The target is a DUF86 domain-containing protein from Cyanophyceae, possibly a single domain of it, and the starting design is a 68-residue minibinder. All structures and binding effects here are model predictions, and experiments might show otherwise.

Target sequence: MAFLIENYDELMALHRVVMEAKFSVEPNDPVIQGSPFVSTIANQVVEALIEMEVEKEGETSRLKWQEWRKLSPERREYQIIQAKLKSNTSWKTWNFDQQVKYVKDLASPLQVADELISNFLN

Starting design: MREENFNKDTSEEEAEEIARELMEEAKRRGIDDPIDQIFWAAAQFREKELRKIMYEAAQRLLGKLNAQ

Predicted starting complex, target first:
């Protein structure tokens, strides 16, 4: 049986739970931070929040969310991702497409520009 | 997978064999991406320490397969 959340406040709460779990310094659970299953949740929740806010407040809400979603070296999340990649180097033996996917899953729901990806992989 | 067959004292070789079996099961369930299979395999364990050990074993296994 599927499970549905249509309440804005509940979706926002879930978004915050996902962000806290993924980008907390402690605890560090590998099946949360880099999980593609958590990544799917993180992205879908943000997309739903964007659509609900756009419906009520207009396209400006989408632009604010898009700006917030941009990962940059100044963000705390960047430092956490970088530390994760440095602490476990097994991924360096993977092929390029696998490495890119892993970095994007670590960062979700934040979005990683191609130039940032190369910084993580070097 | 039963956690009593897999514990913190399991050798790296045995852990990788269990990882291979779990990643093959993930594939049978329709999880085709090897990265997704790694995380699916680790997620099968209720204890966090076992999830970390399986995660690392599956990562090592993928690296070895890519080297062949």

The binder meets the target mainly through helices 2 and 3. On helix 2, F39 lies across target P30, G34, S35, P36 and Y102, W40 rests against target F37, and D36 forms a salt bridge with target K101. Binder I35, I38, Q59 and L62 gather around target W94.

On helix 3, K48, R51, K52 and Y55 face the target loop from D29 to V31, where R51 pairs with D29. Binder Y55, Q59 and N66 form hydrogen bonds with target Y102, N88 and Q98, respectively.

## Design 1: Y55V

Y55V seems to help predicted binding a great deal. The helix 3 tyrosine touches target P30 and hydrogen-bonds to target Y102. Valine keeps the P30 contact, and binder Q59 takes over the bond to Y102, while a few contacts elsewhere lapse. A smaller side chain may let the helix settle more comfortably. This becomes the working design.

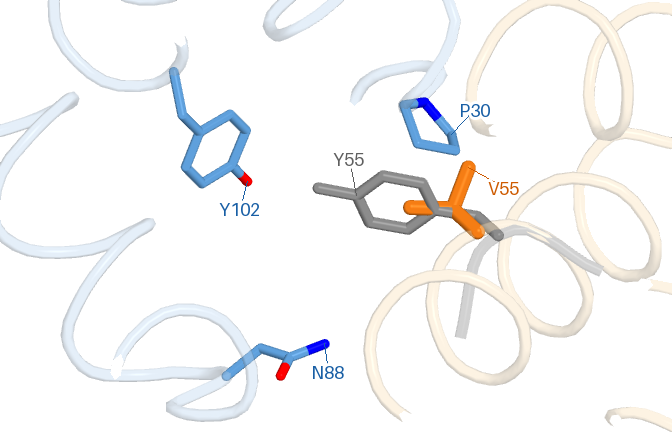
Y55V with target P30, N88 and Y102, showing the old side chain in gray, the new one in orange and target residues in blue. Each close-up shows one of several predicted models, with close polar atoms joined by dashes; the discussion ignores those that don't recur across predictions.

## Design 2: R51F and R60S

With R51F and R60S, binding drops sharply, per the model. Phenylalanine at helix 3 position 51 still touches target V31 but cannot form the salt bridge with target D29. Binder F39 and V55 also lose target P30. Position 60 only grazes target S90 with either side chain, so the lost charge pair is the likelier cause, though the two replacements are not separated. Neither is kept.

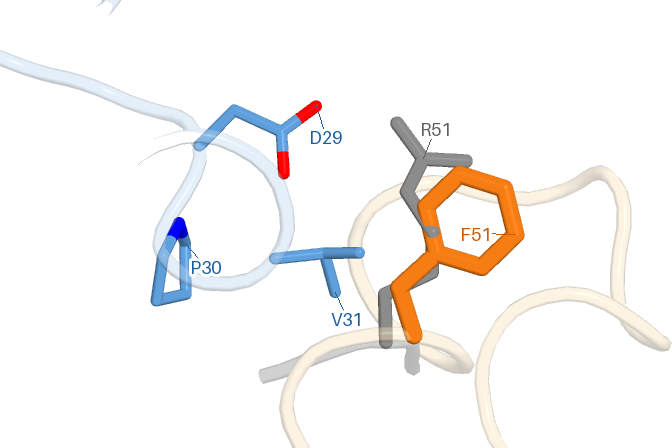
R51F with target D29, P30 and V31.

## Design 3: A42I

The A42I variant is predicted to bind less strongly than the working design. The helix 2 alanine just brushes target V31, whereas isoleucine presses against both P30 and V31. Meanwhile binder Q59 loses its hydrogen bond to target Y102. The added bulk may shift the binder more than it improves the fit, and A42 stays.

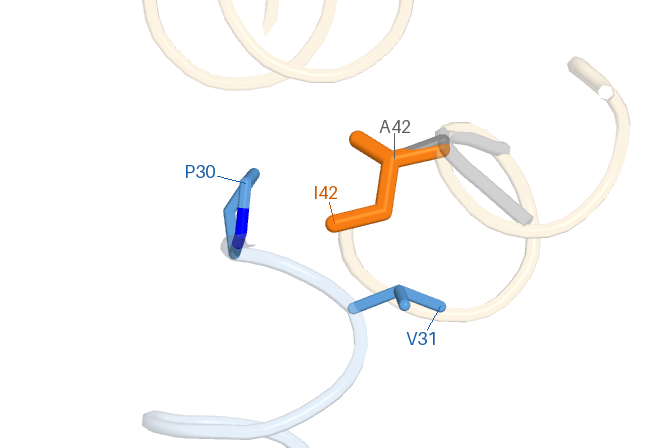
A42I with target P30 and V31.

## Design 4: G63F

The G63F replacement greatly reduces predicted affinity. The helix 3 glycine sits at the edge of contact with target T93 and W94. With phenylalanine, the model cannot place the binder reliably, so there are no new contacts to read. There is probably too little room for a ring here, and the glycine remains.

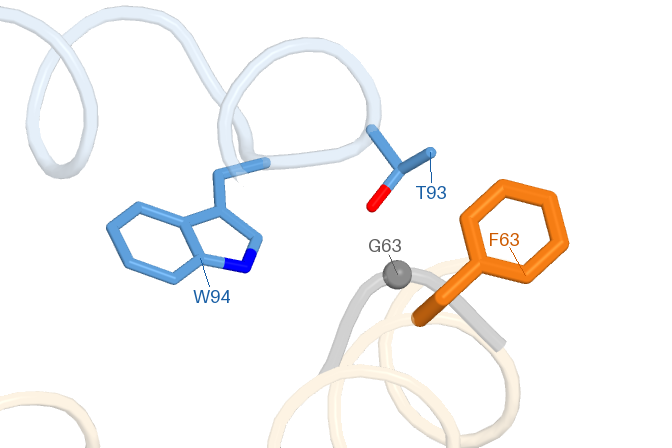
G63F with target T93 and W94.

## Design 5: I38Y

Judged against the working design, the I38Y variant's modelled hold on the target is much looser. On helix 2, tyrosine turns a marginal contact with target W94 into a full one. However, binder Q59 loses its hydrogen bonds to the target's W94 backbone and Y102, and binder F39 loses target P30. The large ring appears to make its contact at its neighbours' expense. I38 is retained.

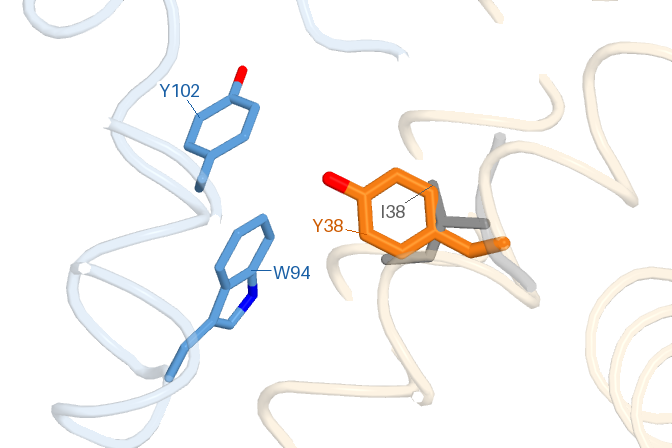
I38Y with target W94 and Y102.

## Design 6: R51K

R51K makes for an essentially unchanged binder in the prediction. Like arginine, lysine forms a salt bridge with target D29 and lies against V31, while nearby binder K48 shifts from target D29 to N28. Either long, positive side chain seems able to serve this acidic spot. The working design keeps R51.

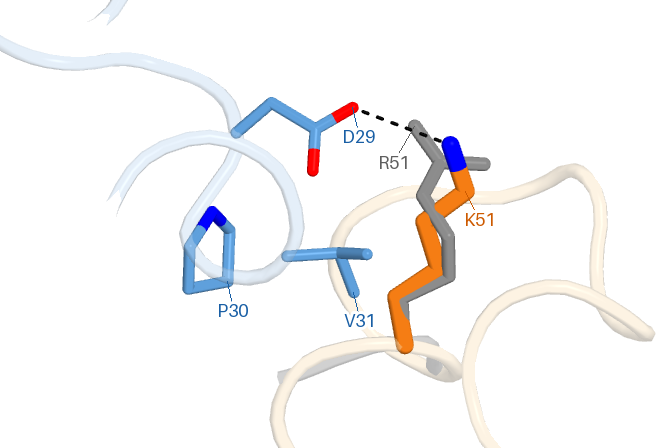
R51K with target D29, P30 and V31.

## Design 7: D36S

D36S seems not to matter for predicted binding. The helix 2 aspartate touches target P36 and pairs with target K101, while serine touches target F37 instead. Binder D33 picks up the salt bridge to K101, and binder I35 reaches P36, which may make up for the loss. D36 stays.

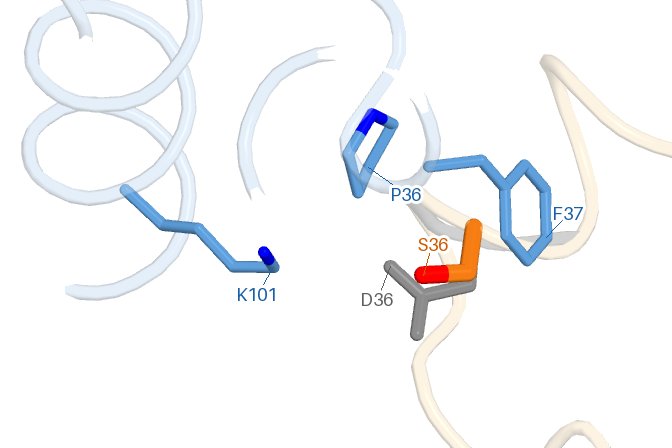
D36S with target P36, F37 and K101.

## Design 8: F39Q and A43K

With F39Q and A43K, computed binding falls steeply. Both sit on helix 2, where F39 covers a broad, largely nonpolar target patch around P30 and P36, and A43 only skims target V31. The variant has no dependable modelled placement. Losing the aromatic ring is a plausible cause, but the long, charged lysine could also interfere. Both are set aside.

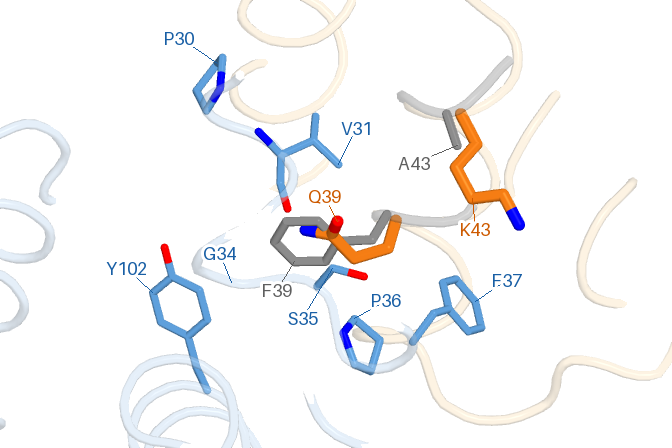
F39Q and A43K with target P30, V31, G34, S35, P36, F37 and Y102.

## Design 9: F39Y and E47D

The variant carrying F39Y and E47D is predicted to bind more strongly than the working design. Tyrosine keeps the ring against target G34, S35 and P36, trading P30 and Y102 for V31 and F37. Binder K52 regains target P30, and binder K48 reaches target N28. Loop position 47 makes no lasting target contact before or after, which points toward the tyrosine without isolating it. Both replacements enter the working design.

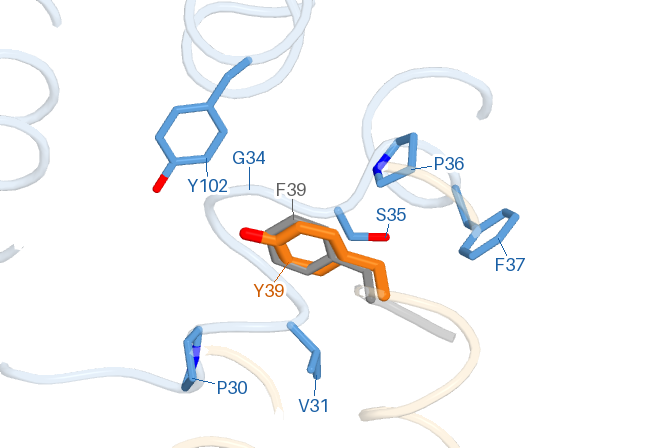
F39Y with target P30, V31, G34, S35, P36, F37 and Y102.

## Design 10: I53K

The I53K replacement is about neutral for predicted affinity. Neither isoleucine nor lysine at this helix 3 position holds a contact with the target, which probably explains why adding a charge matters so little. It is not carried forward.

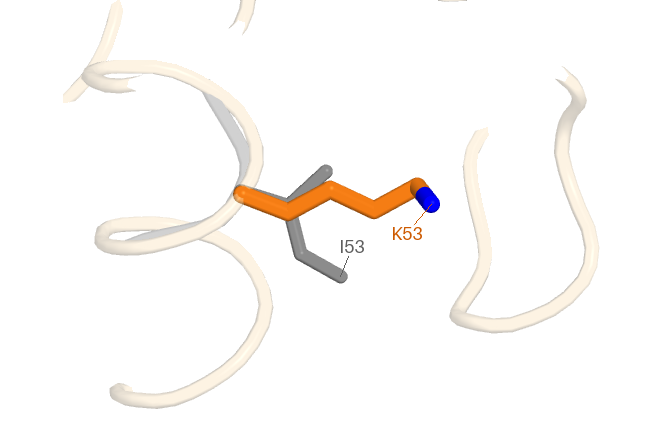
I53K, with no target residue near enough to draw.

## Design 11: I35V and V55H

With I35V and V55H, the modelled hold on the target is looser. Valine on helix 2 still meets target W94, Q98 and K101, and histidine still meets target P30. Binder D36 moves close to target D105, bringing like charges together. That repulsion, a shorter side chain at 35 or a bulkier one at 55 could each contribute, and the contacts do not decide among them. Neither replacement is kept.

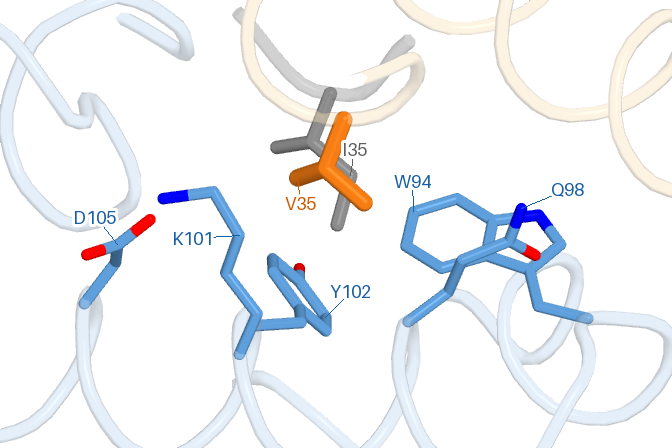
I35V with target W94, Q98, K101, Y102 and D105.

## Design 12: Y39D and R51Q

Y39D with R51Q makes for a far worse predicted binder. Aspartate gains a hydrogen bond to target S35 but loses V31 and G34, and places a charge on a mostly nonpolar surface. Glutamine touches target V31 but has no salt bridge to D29. Binder W40 and V55 also lose target F37 and P30, respectively. Either replacement could account for the decline, and the working design stands.

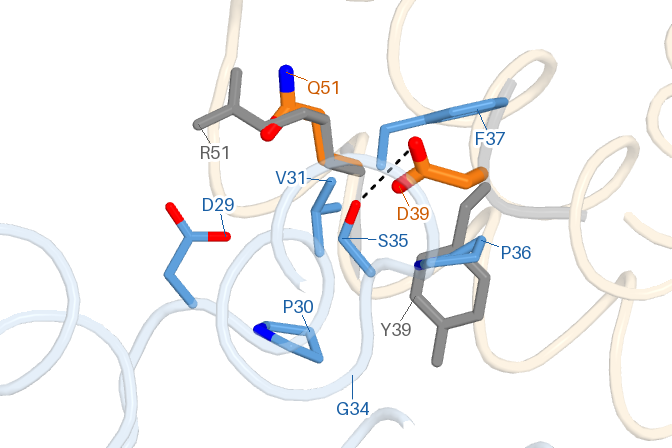
Y39D and R51Q with target D29, P30, V31, G34, S35, P36 and F37.

## Design 13: A42P and K48E

Together, A42P and K48E seem to hurt predicted binding. Proline makes fuller contact with target V31 than alanine does, but may strain helix 2. On helix 3, lysine lies along target N28 and D29, whereas glutamate hardly reaches D29, as might be expected of two acids. The effects are not separated, and both replacements are dropped.

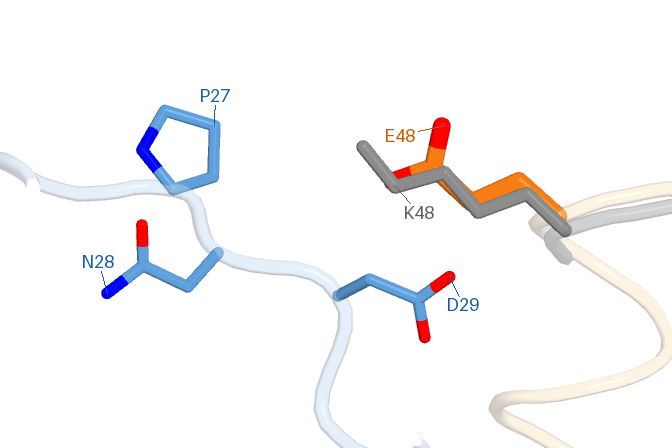
K48E with target P27, N28 and D29.

## Design 14: I35L and K52I

With I35L and K52I, binding rises, per the model. Leucine keeps target W94, Q98 and K101 and adds Y102. Isoleucine on helix 3 covers target P30 and V31, where lysine touches only P30. Binder K48 gains hydrogen bonding to target N28, V55 moves from target P30 to V31, and R51 leaves V31. Better nonpolar fit at both patches is a reasonable reading, though neither replacement can be credited alone. Both join the working design.

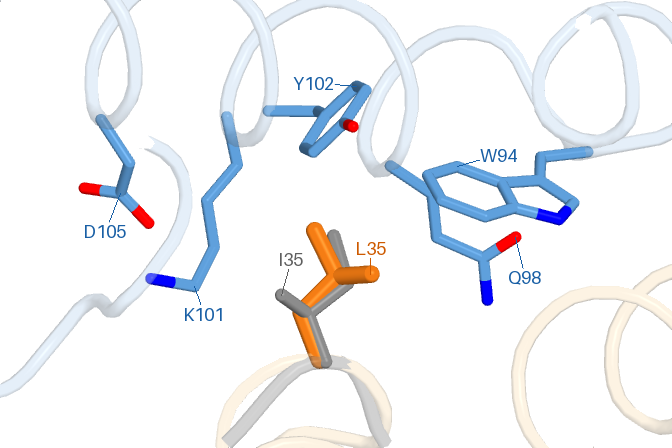
I35L with target W94, Q98, K101, Y102 and D105.

## Design 15: L35M and K48H

The variant with L35M and K48H is expected to bind less strongly than the working design. Methionine meets the same target residues as leucine. Histidine keeps target D29 but loses lysine's hydrogen bonds to N28, including the one to its backbone. That loss is the visible difference, although methionine's flexibility may also carry a cost. L35 and K48 remain.

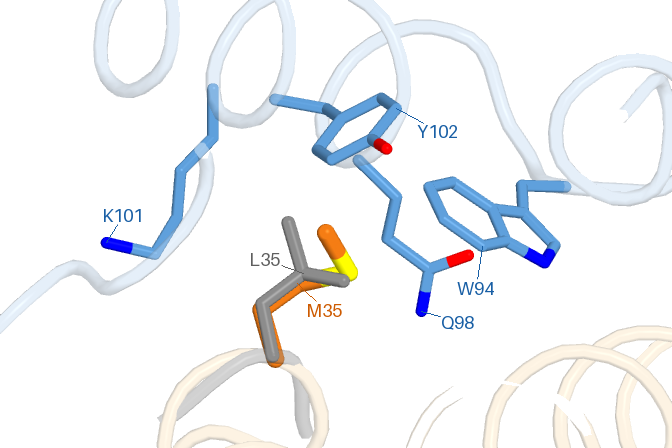
L35M with target W94, Q98, K101 and Y102.

## Design 16: E4D and A43D

E4D and A43D leave predicted affinity about where it is. Loop position 4 has no sustained target contact with either acid. On helix 2, A43 has none in the working design, and aspartate only brushes target F37. Both positions seem peripheral, and neither replacement is adopted.

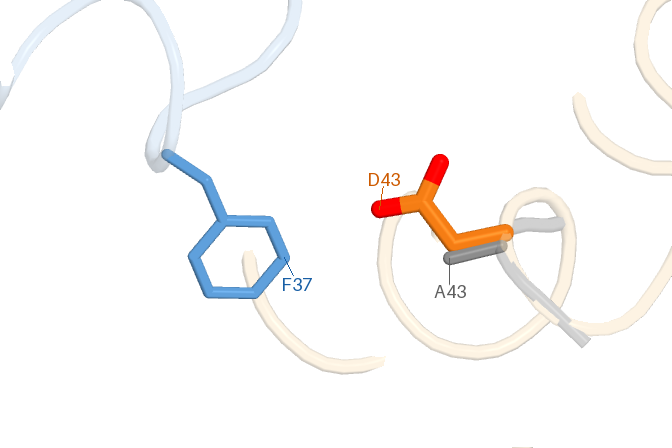
A43D with target F37.

## The final design

The best overall is design 14, which carries I35L, F39Y, E47D, K52I and Y55V. It is predicted to bind far better than the starting design, and its interface is modelled with confidence.

Final sequence: MREENFNKDTSEEEAEEIARELMEEAKRRGIDDPLDQIYWAAAQFRDKELRIIMVEAAQRLLGKLNAQ

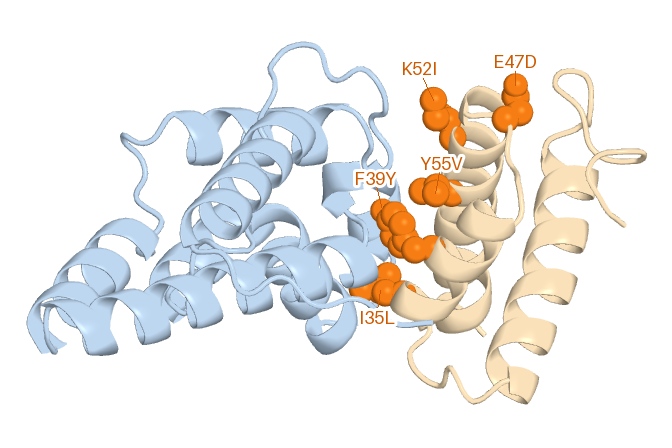
The whole final complex, with the target in pale blue, the binder in pale orange and side chains that differ from the start as orange spheres.

## What this target wants

The predictions favor an aromatic ring at binder position 39, lying over target V31 and G34 to F37, with binder W40 beside it. They favor aliphatic side chains nearby: leucine at 35 against target W94 and Y102, and isoleucine at 52 and valine at 55 against the target's P30–V31 loop. Of these, only the valine's benefit is isolated.

Near target N28 and D29, the favored binder residues are long and positive, with lysine at 48 and arginine or lysine at 51. Binder Q59, L62 and N66 complete the interface around target N88, W94 and Q98, though they are never varied. Binder positions 4, 36 and 53 appear to tolerate the changes tried.

The predictions disfavor added bulk at binder positions 38, 42 and 63, even where it creates a new contact. Designs that put a nonaromatic polar residue at 39, or remove the positive charge at 48 or 51, also fare worse, though each includes a second replacement.